Target sequence: MATVRLRRGAQEDVAKADGSQLSAIANGLKKLQVSPDLRGEALGDNLAGYRKLVLGCRKLRIVYKYDPLEDLVIVIAIGRRRDEEVYKLALSRISDDSADSLGDI

Starting nanobody sequence: QVQLVESGGGSVQAGGSLRLSCAASGTISSINGMGWFRQAPGKEREGVAALRLRDGSTYYADSVKGRFTVSLDNAKNTVYLQMNSLKPEDTALYYCAALAFGDWYRNTVEVAIYWGQGTQVTVSA

Predicted complex (target, then binder):
């Protein structure tokens, strides 16, 4: 099974989730442990190389990438599709490597 | 590595009460949240109640608000689900879950979700 790791921003996304969102996130993260390169859908454009997994509530997405050499999933962002929120968040985090230095849970 | 051991399930008539327990052991300092999920036959697993360890905040599904209470005994590393005024629609396999964060490495943290084996709750009309 693949190892799933969160960047700091994604850890913050989990920390802010309400209970129903957290339930959907938990199920989604479990799914990413198995065949993460076959789950979800590949993203293009400025997020080429990343994938999204639609969560059970259909309002949330997990944006991640998979490193097959290390069998590693790196989650960049968890958020709503509404107004492209999660994709904008992921893009800003990829551009700002220092974003993961903050936050507690 | 976290182990979760559930107990307290059983059969009860509508209007009755049950208390579920979930004892955590292992690397419990890594646990960030604990909660209860349930799965009825033919349905997806749904969140029922959760407790965030950092600040003690709680969440309840709308269907159980006012009837169920989640609580934590830090000394025993045990989370409880007190279920009152039970209804037949509460019949399900109830799972304890723990969300754990590991050490930071290269600006990432490993996330792990641990599940109990489940305990059956059956509420007859």
């Amino acid at each position: 099974m693949a190892t799933v790791r969160l960047r700091r921003g994604a850890q913050e996304d989990v920390a802010k989730a309400d209970g129903s969102q957290l339930s959907a996130i938990a199920n989604g993260l479990k799914k990413l442990q198995v065949s993460p390169d076959l789950r979800g859908e590949a993203l293009g454009d400025n997020l080429a190389g990343y994938r999204k997994l639609v969560l059970g509530c259909r309002k949330l997405r997990i944006v991640y990438k998979y490193d097959p050499l290390e069998d590693l999933v790196i989650v960049i962002a968890i958020g709503r599709r509404r107004d492209e929120e999660v994709y904008k968040l992921a893009l800003s985090r990829i551009s700002d490597d220092s974003a993961d230095s903050l936050g507690d849970i | 590595q976290v182990q979760l051991v559930e107990s307290g399930g059983g059969s009860v008539q509508a209007g009755g009460s049950l208390r579920l327990s979930c004892a955590a052991s292992g690397t419990i300092s890594s646990i960030n949240g604990m909660g209860w999920f349930r799965q009825a036959p033919g349905k997806e697993r749904e969140g029922v109640a959760a407790l965030r360890l950092r600040d003690g905040s709680t969440y309840y599904a709308d269907s159980v608000k006012g009837r169920f209470t989640v609580s934590l005994d830090n000394a025993k590393n045990t989370v409880y689900l007190q279920m009152n005024s039970l209804k037949p629609e509460d019949t399900a396999l109830y799972y304890c879950a723990a969300l754990a964060f590991g050490d930071w490495y290269r600006n990432t943290v490993e996330v792990a979700i641990y599940w109990g084996q489940g305990t059956q709750v059956t509420v007859s009309a």

The target was an unannotated protein from a freshwater metagenome, or possibly one domain of it. The site comprised a strand running from Thr3 to Arg7 and an adjacent, largely helical surface extending from Arg8 to Lys30. The starting nanobody laid CDR3 along the strand, while CDR2 met the target around Ala15 to Ser20. Nanobody residues are numbered sequentially, without an antibody numbering scheme.

All structures and binding outcomes here were predicted computationally, and none was measured experimentally. Each trial made two replacements in the template, the best nanobody so far, and was compared with it.

Trial 1 put valine in place of Tyr59 and arginine in place of Thr108, and predicted affinity fell sharply. In the template, Tyr59 of CDR2 had rested on target Gly19 and Ser20, while Thr108 of CDR3 hydrogen-bonded to target Arg5 and lay against Leu6 and Arg7. The variant could not be docked reliably. A new positive charge between target arginines may have been repelled, although the smaller valine could also have contributed.

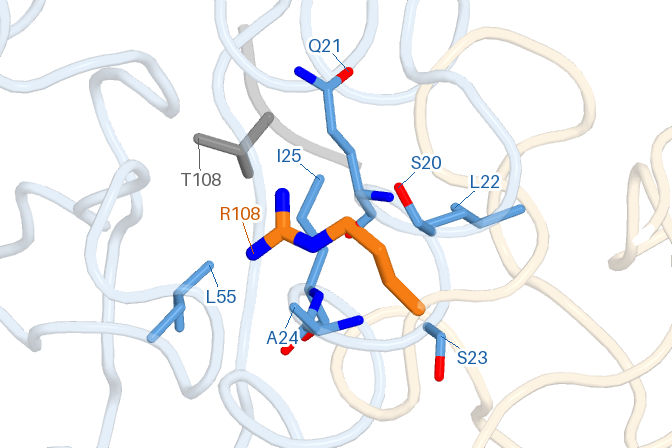
Arginine (orange) in place of Thr108 (gray), with the variant overlaid on the template's pose and target residues Ser20 to Ile25 and Leu55 in blue. These views use one predicted model apiece and draw its polar contacts as dashes; the description keeps to bonds found in a majority of the models.

In trial 2, isoleucine in place of Phe101 and proline in place of Val109 were computed to be strongly unfavorable. Phe101 had covered target Leu6, Gln11 and Val14, and Val109 had paired backbone to backbone with Leu6. No dependable binding mode emerged. Proline lacks the amide hydrogen used in strand pairing and isoleucine lacks a flat ring, so either might have been responsible.

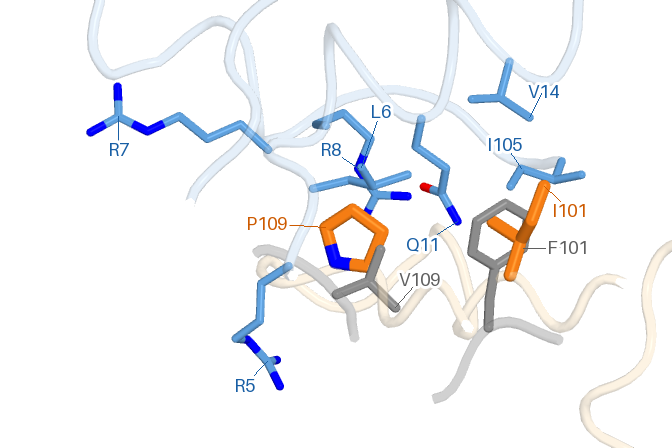
Isoleucine at 101 and proline at 109, overlaid on the template's pose near target Arg5 to Arg8, Gln11 and Val14.

Trial 3, with tyrosine in place of Leu99 and leucine in place of Glu110, scored far below the template. Leu99 had only grazed target Val14 and Leu22, whereas Glu110 had lain against Thr3 and formed a salt bridge with Arg5. The variant's placement was uncertain, but loss of the charge pair or crowding by tyrosine were plausible causes.

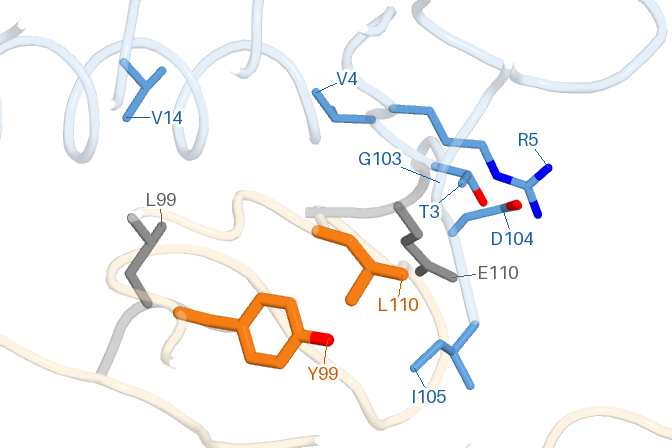
Tyrosine at 99 and leucine at 110, with target Thr3 to Arg5 and Val14.

Trial 4 introduced tyrosine in place of Asn32 and glutamine in place of Tyr105, and the modelled interface improved. Asn32 of CDR1 had made no consistent contact, but the tyrosine settled against target Val14 and Leu22. Position 105 merely brushed target Arg5 before and after. Covering hydrophobic surface with a ring was the likelier source of the gain, though it was not tested alone. This variant became the template.

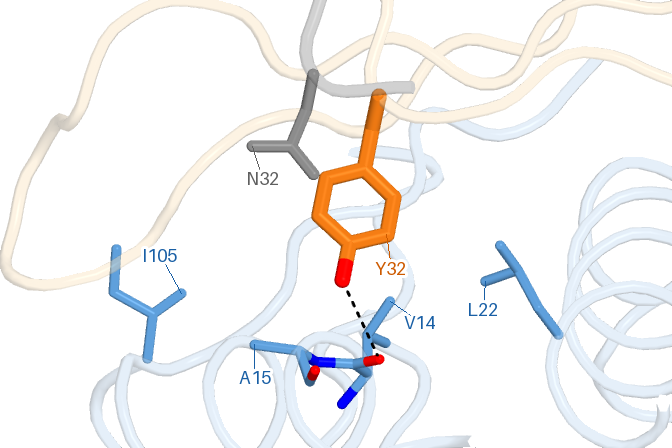
Tyrosine in place of Asn32, with target Val14, Ala15 and Leu22.

With isoleucine in place of Arg54 and arginine in place of Val109, trial 5 was expected to reduce affinity greatly. Position 54 lost its faint contact with target Ala15. Arg109 still paired with the target's Leu6 backbone and lay against Gln11, but its neighbors suffered: Phe101 left Leu6, and Asp103 and Asn107 lost backbone hydrogen bonds to target Arg5 and Arg8, respectively. The long, charged side chain may have disturbed the surrounding loop.

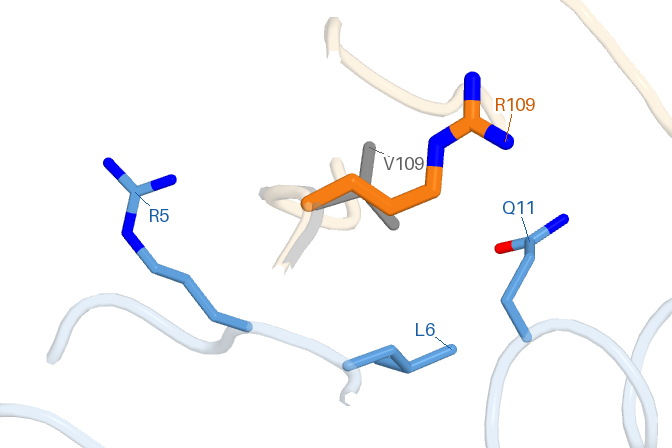
Arginine in place of Val109, with target Arg5, Leu6 and Gln11.

Trial 6 combined isoleucine in place of Val109 with glutamate in place of Val111, and the modelled interface deteriorated severely. Both valines had paired with the target strand, and Val111 had also nestled against target Val4, Leu6 and Leu29. No trustworthy complex was obtained. Burying a carboxylate among those hydrophobic residues was probably costly, although the extra bulk at 109 could not be excluded.

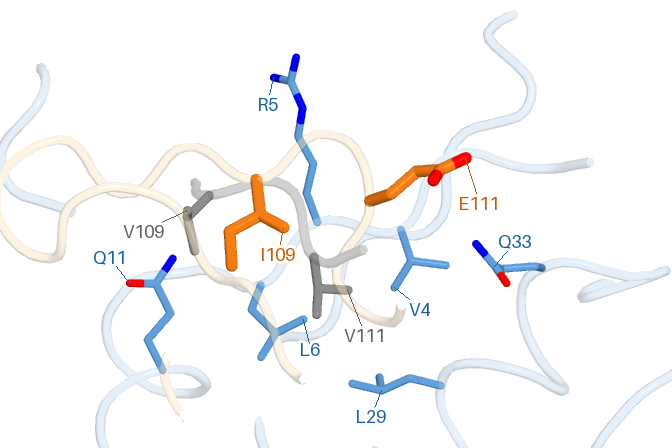
Isoleucine at 109 and glutamate at 111, with target Val4 to Leu6, Gln11 and Leu29.

In trial 7, tyrosine in place of Arg52 and tryptophan in place of Val109 brought a large fall in predicted affinity. Arg52 of CDR2 had hydrogen-bonded to the backbone of target Ala15 and Ala17, an arrangement that tyrosine's lone hydroxyl would struggle to reproduce. Tryptophan may also have been too large beside target Leu6 and Gln11. The binding geometry remained unresolved.

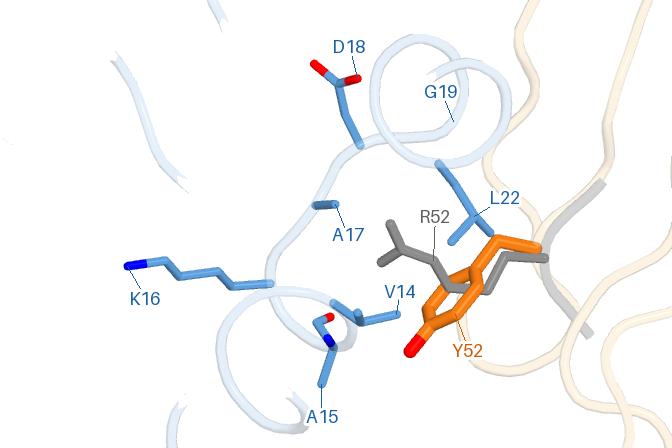
Tyrosine in place of Arg52, overlaid on the template's pose near target Val14 to Gly19 and Leu22.

Trial 8 put tryptophan in place of Tyr32 and alanine in place of Gly33, and scored above the template. The larger ring kept contact with target Val14 and exchanged Leu22 for Ala15. Ala33 lightly touched Leu22, where glycine had made no lasting contact. Together they appeared to cover this nonpolar patch more fully, and both were carried forward.

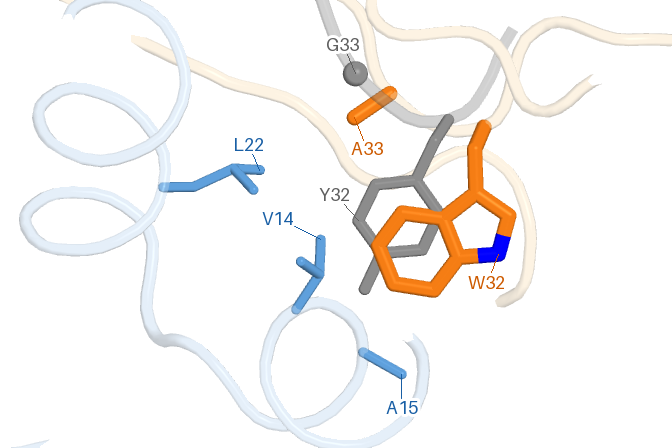
Tryptophan at 32 and alanine at 33, with target Val14, Ala15 and Leu22.

Glutamine in place of Phe101 and aspartate in place of Gln105, in trial 9, were computed to be highly unfavorable. The variant found no well-defined position on the target. Because Gln105 had hardly met target Arg5, suspicion fell mainly on removing the ring at 101 from target Leu6, Gln11 and Val14.

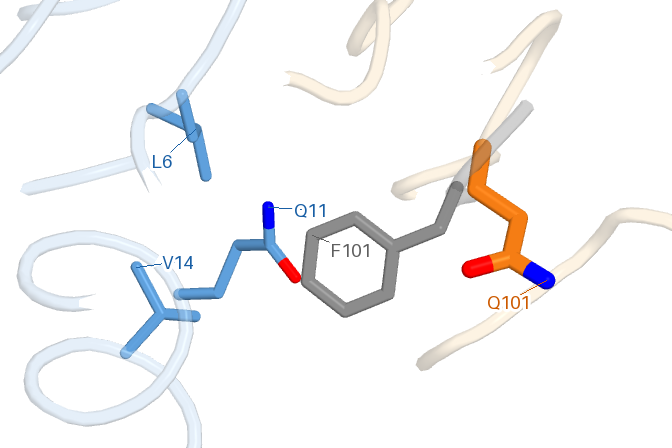
Glutamine in place of Phe101, with target Leu6, Gln11 and Val14.

Trial 10 tested tryptophan in place of Phe101 and valine in place of Ile113, and predicted affinity dropped steeply. Trp101 retained target Leu6 but lost Gln11 and Val14, while Val113 only skimmed Ala26 and Leu29, where isoleucine had rested on Ala26. Nanobody Leu99 and Gln105 gained packing on target Ala26 and Arg5, respectively, but Trp32 left Ala15 and Trp104 left Arg8. This rearrangement suggested that tryptophan fitted poorly in phenylalanine's space.

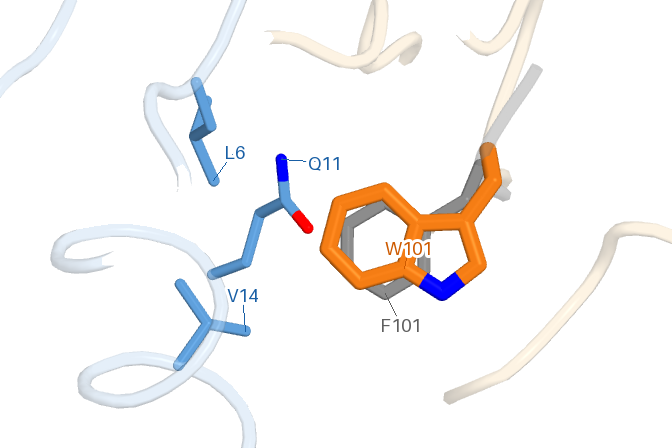
Tryptophan in place of Phe101, with target Leu6, Gln11 and Val14.

Trial 11, with isoleucine in place of Thr108 and alanine in place of Glu110, was expected to reduce affinity substantially. Both original residues had engaged target Arg5, and the variant could not be placed with confidence. The replacements removed a hydroxyl and a carboxylate, presumably leaving that arginine short of polar partners.

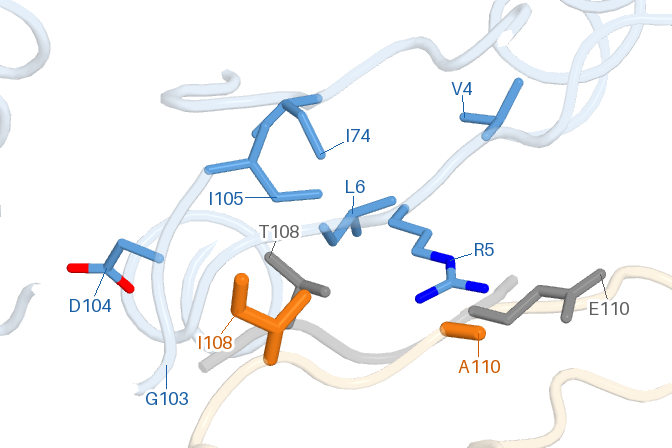
Isoleucine at 108 and alanine at 110, with target Val4 to Leu6 and Ile74.

In trial 12, tyrosine in place of Gln105 and valine in place of Ile113 raised predicted affinity. The restored tyrosine remained at the fringe of target Arg5, and valine rested on Ala26 as isoleucine had, so the contacts did not explain the gain. Valine's acceptance here pointed further to Trp101 as the difficulty in trial 10. The variant became the template.

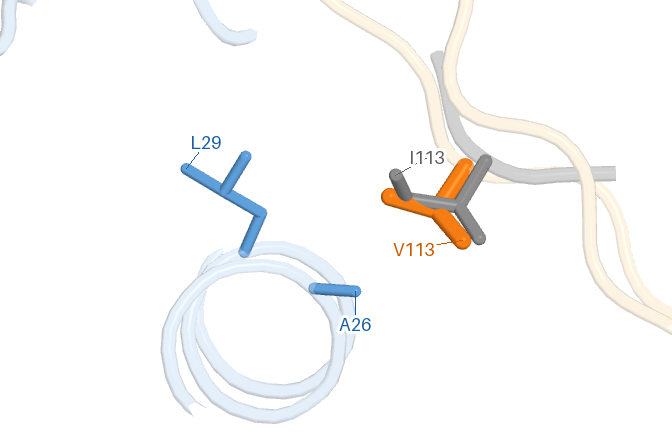
Valine in place of Ile113, with target Ala26 and Leu29.

Trial 13 placed tyrosine in place of Phe101 and glycine in place of Thr108, and the modelled interface deteriorated markedly, leaving no reliable docking arrangement. Glycine removed the side chain that had lain along target Arg5 to Arg7 and may have loosened the loop. Tyrosine's added hydroxyl might also have suited the surface at target Leu6 and Val14 poorly.

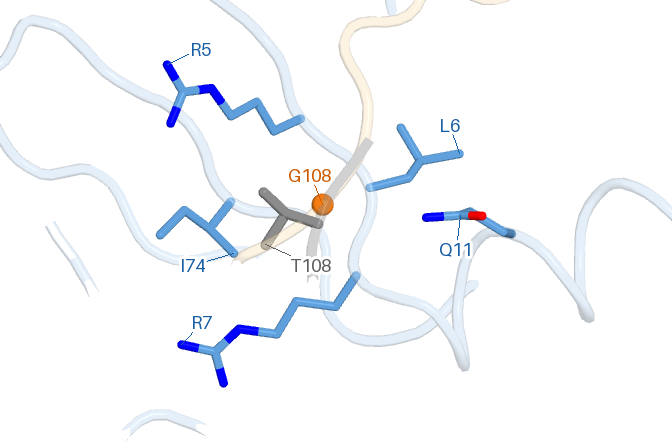
Glycine in place of Thr108, with target Arg5 to Arg7, Gln11 and Ile74.

With proline in place of Ala33 and leucine in place of Tyr105, trial 14 scored far below the template. The original residues had only glancing contacts, with target Leu22 and Arg5 respectively, which hardly accounted for the absence of a credible complex. Proline may have distorted the nanobody backbone beside Trp32.

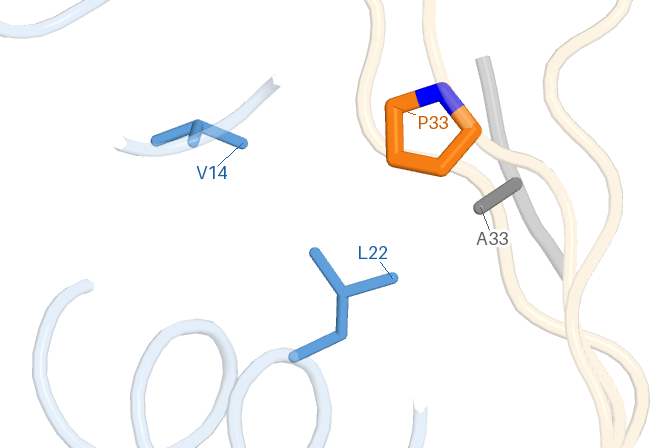
Proline in place of Ala33, with target Val14 and Leu22.

Trial 15 introduced glycine in place of Val109 and leucine in place of Val113, and predicted affinity fell heavily. The variant's orientation was undetermined. Valine favors an extended backbone, so glycine may have destabilized the pairing with target Leu6 while giving up contact with Gln11. Leucine's different branching could also have fitted target Ala26 less well.

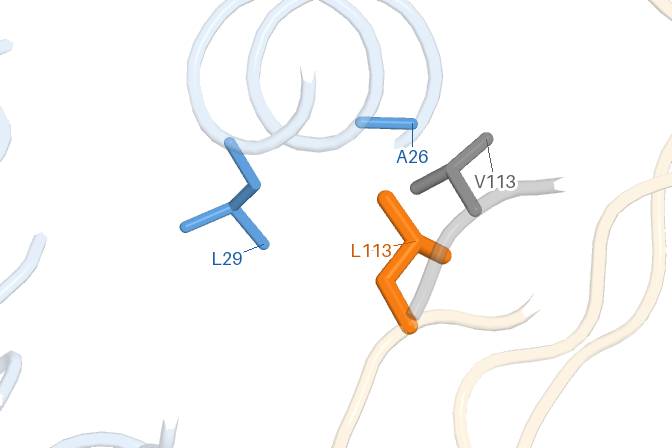
Leucine in place of Val113, with target Ala26 and Leu29.

In trial 16, valine in place of Leu99 and tyrosine in place of Asn107 were computed to be very unfavorable. Valine lost leucine's light contacts with target Val14, Leu22 and Leu29. Asn107 had hydrogen-bonded to target Arg8, including a backbone-to-backbone bond, whereas the tyrosine lay against target Leu102 instead. The new packing apparently did not compensate for these losses.

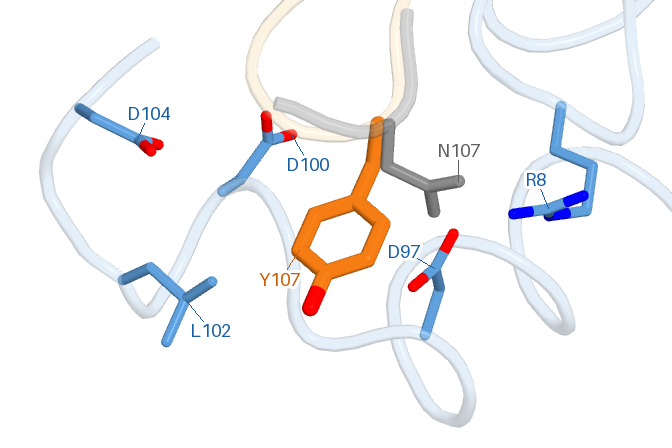
Tyrosine in place of Asn107, with target Arg8, Asp97, Asp100, Leu102 and Asp104.

Trial 17 put serine in place of Tyr59 and phenylalanine in place of Thr108, and was expected to reduce affinity considerably. Serine stayed against target Gly19 and added hydrogen bonds to the backbone of Gly19 and Ser20. Phe108 lay on target Arg5, Arg7 and Ile74 but lacked threonine's hydrogen bonds. Nanobody Asp103 and Asn107 also lost hydrogen bonds, and Glu110 came away from Arg5. Disruption along the strand seemed to outweigh anything gained in CDR2.

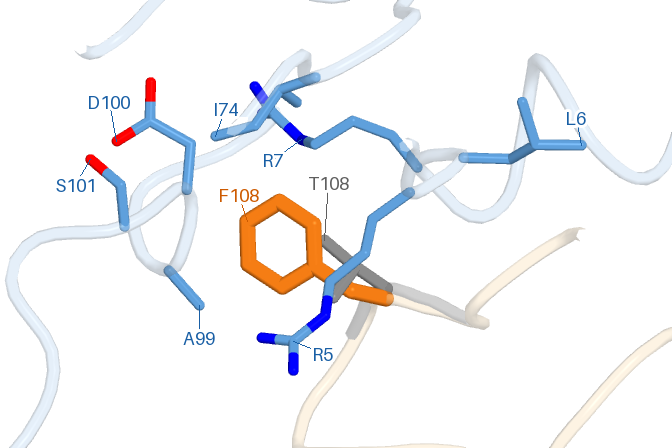
Phenylalanine in place of Thr108, with target Arg5 to Arg7, Ile74 and Ala99 to Ser101.

The best design was that of trial 12, which scored far above the starting nanobody and had a confidently modelled interface. It carried tryptophan in place of Asn32, alanine in place of Gly33 and valine in place of Ile113, with position 105 back at tyrosine.

Final nanobody sequence: QVQLVESGGGSVQAGGSLRLSCAASGTISSIWAMGWFRQAPGKEREGVAALRLRDGSTYYADSVKGRFTVSLDNAKNTVYLQMNSLKPEDTALYYCAALAFGDWYRNTVEVAVYWGQGTQVTVSA

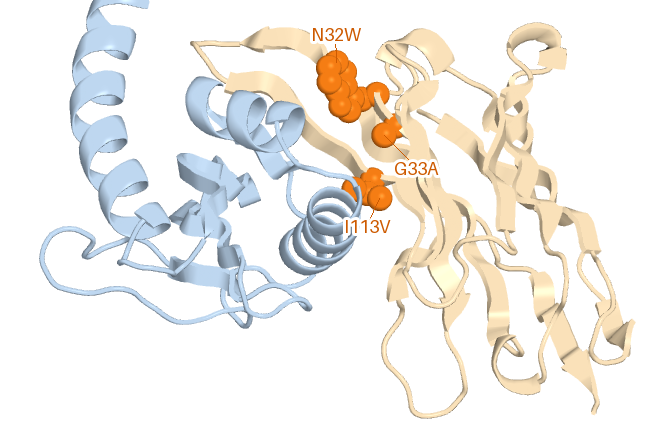
The final complex, with the target in pale blue, the nanobody in pale orange and side chains differing from the start as orange spheres.

Overall, the predictions favored a binder whose CDR3 paired with the target strand and continued to Arg8, through Asn107, Val109 and Val111. They favored a small hydroxyl side chain at 108 and glutamate at 110 beside target Arg5, compact valines at 109 and 111, and phenylalanine at 101 over target Leu6, Gln11 and Val14. The best design also retained Arg52 for hydrogen bonding to the target's Ala15 and Ala17 backbone, Tyr59 against Gly19, and Leu99 near the helical surface. Gains accompanied changes outside the paired strand: a large aromatic at 32 near target Val14 and Ala15, alanine at 33, and valine at 113 against target Ala26.

The predictions disfavored variants with proline at 33 or 109, charge at 109 or 111, or any tested replacement at 101 or 108. Because replacements always came in pairs, these preferences for individual positions remained inferences.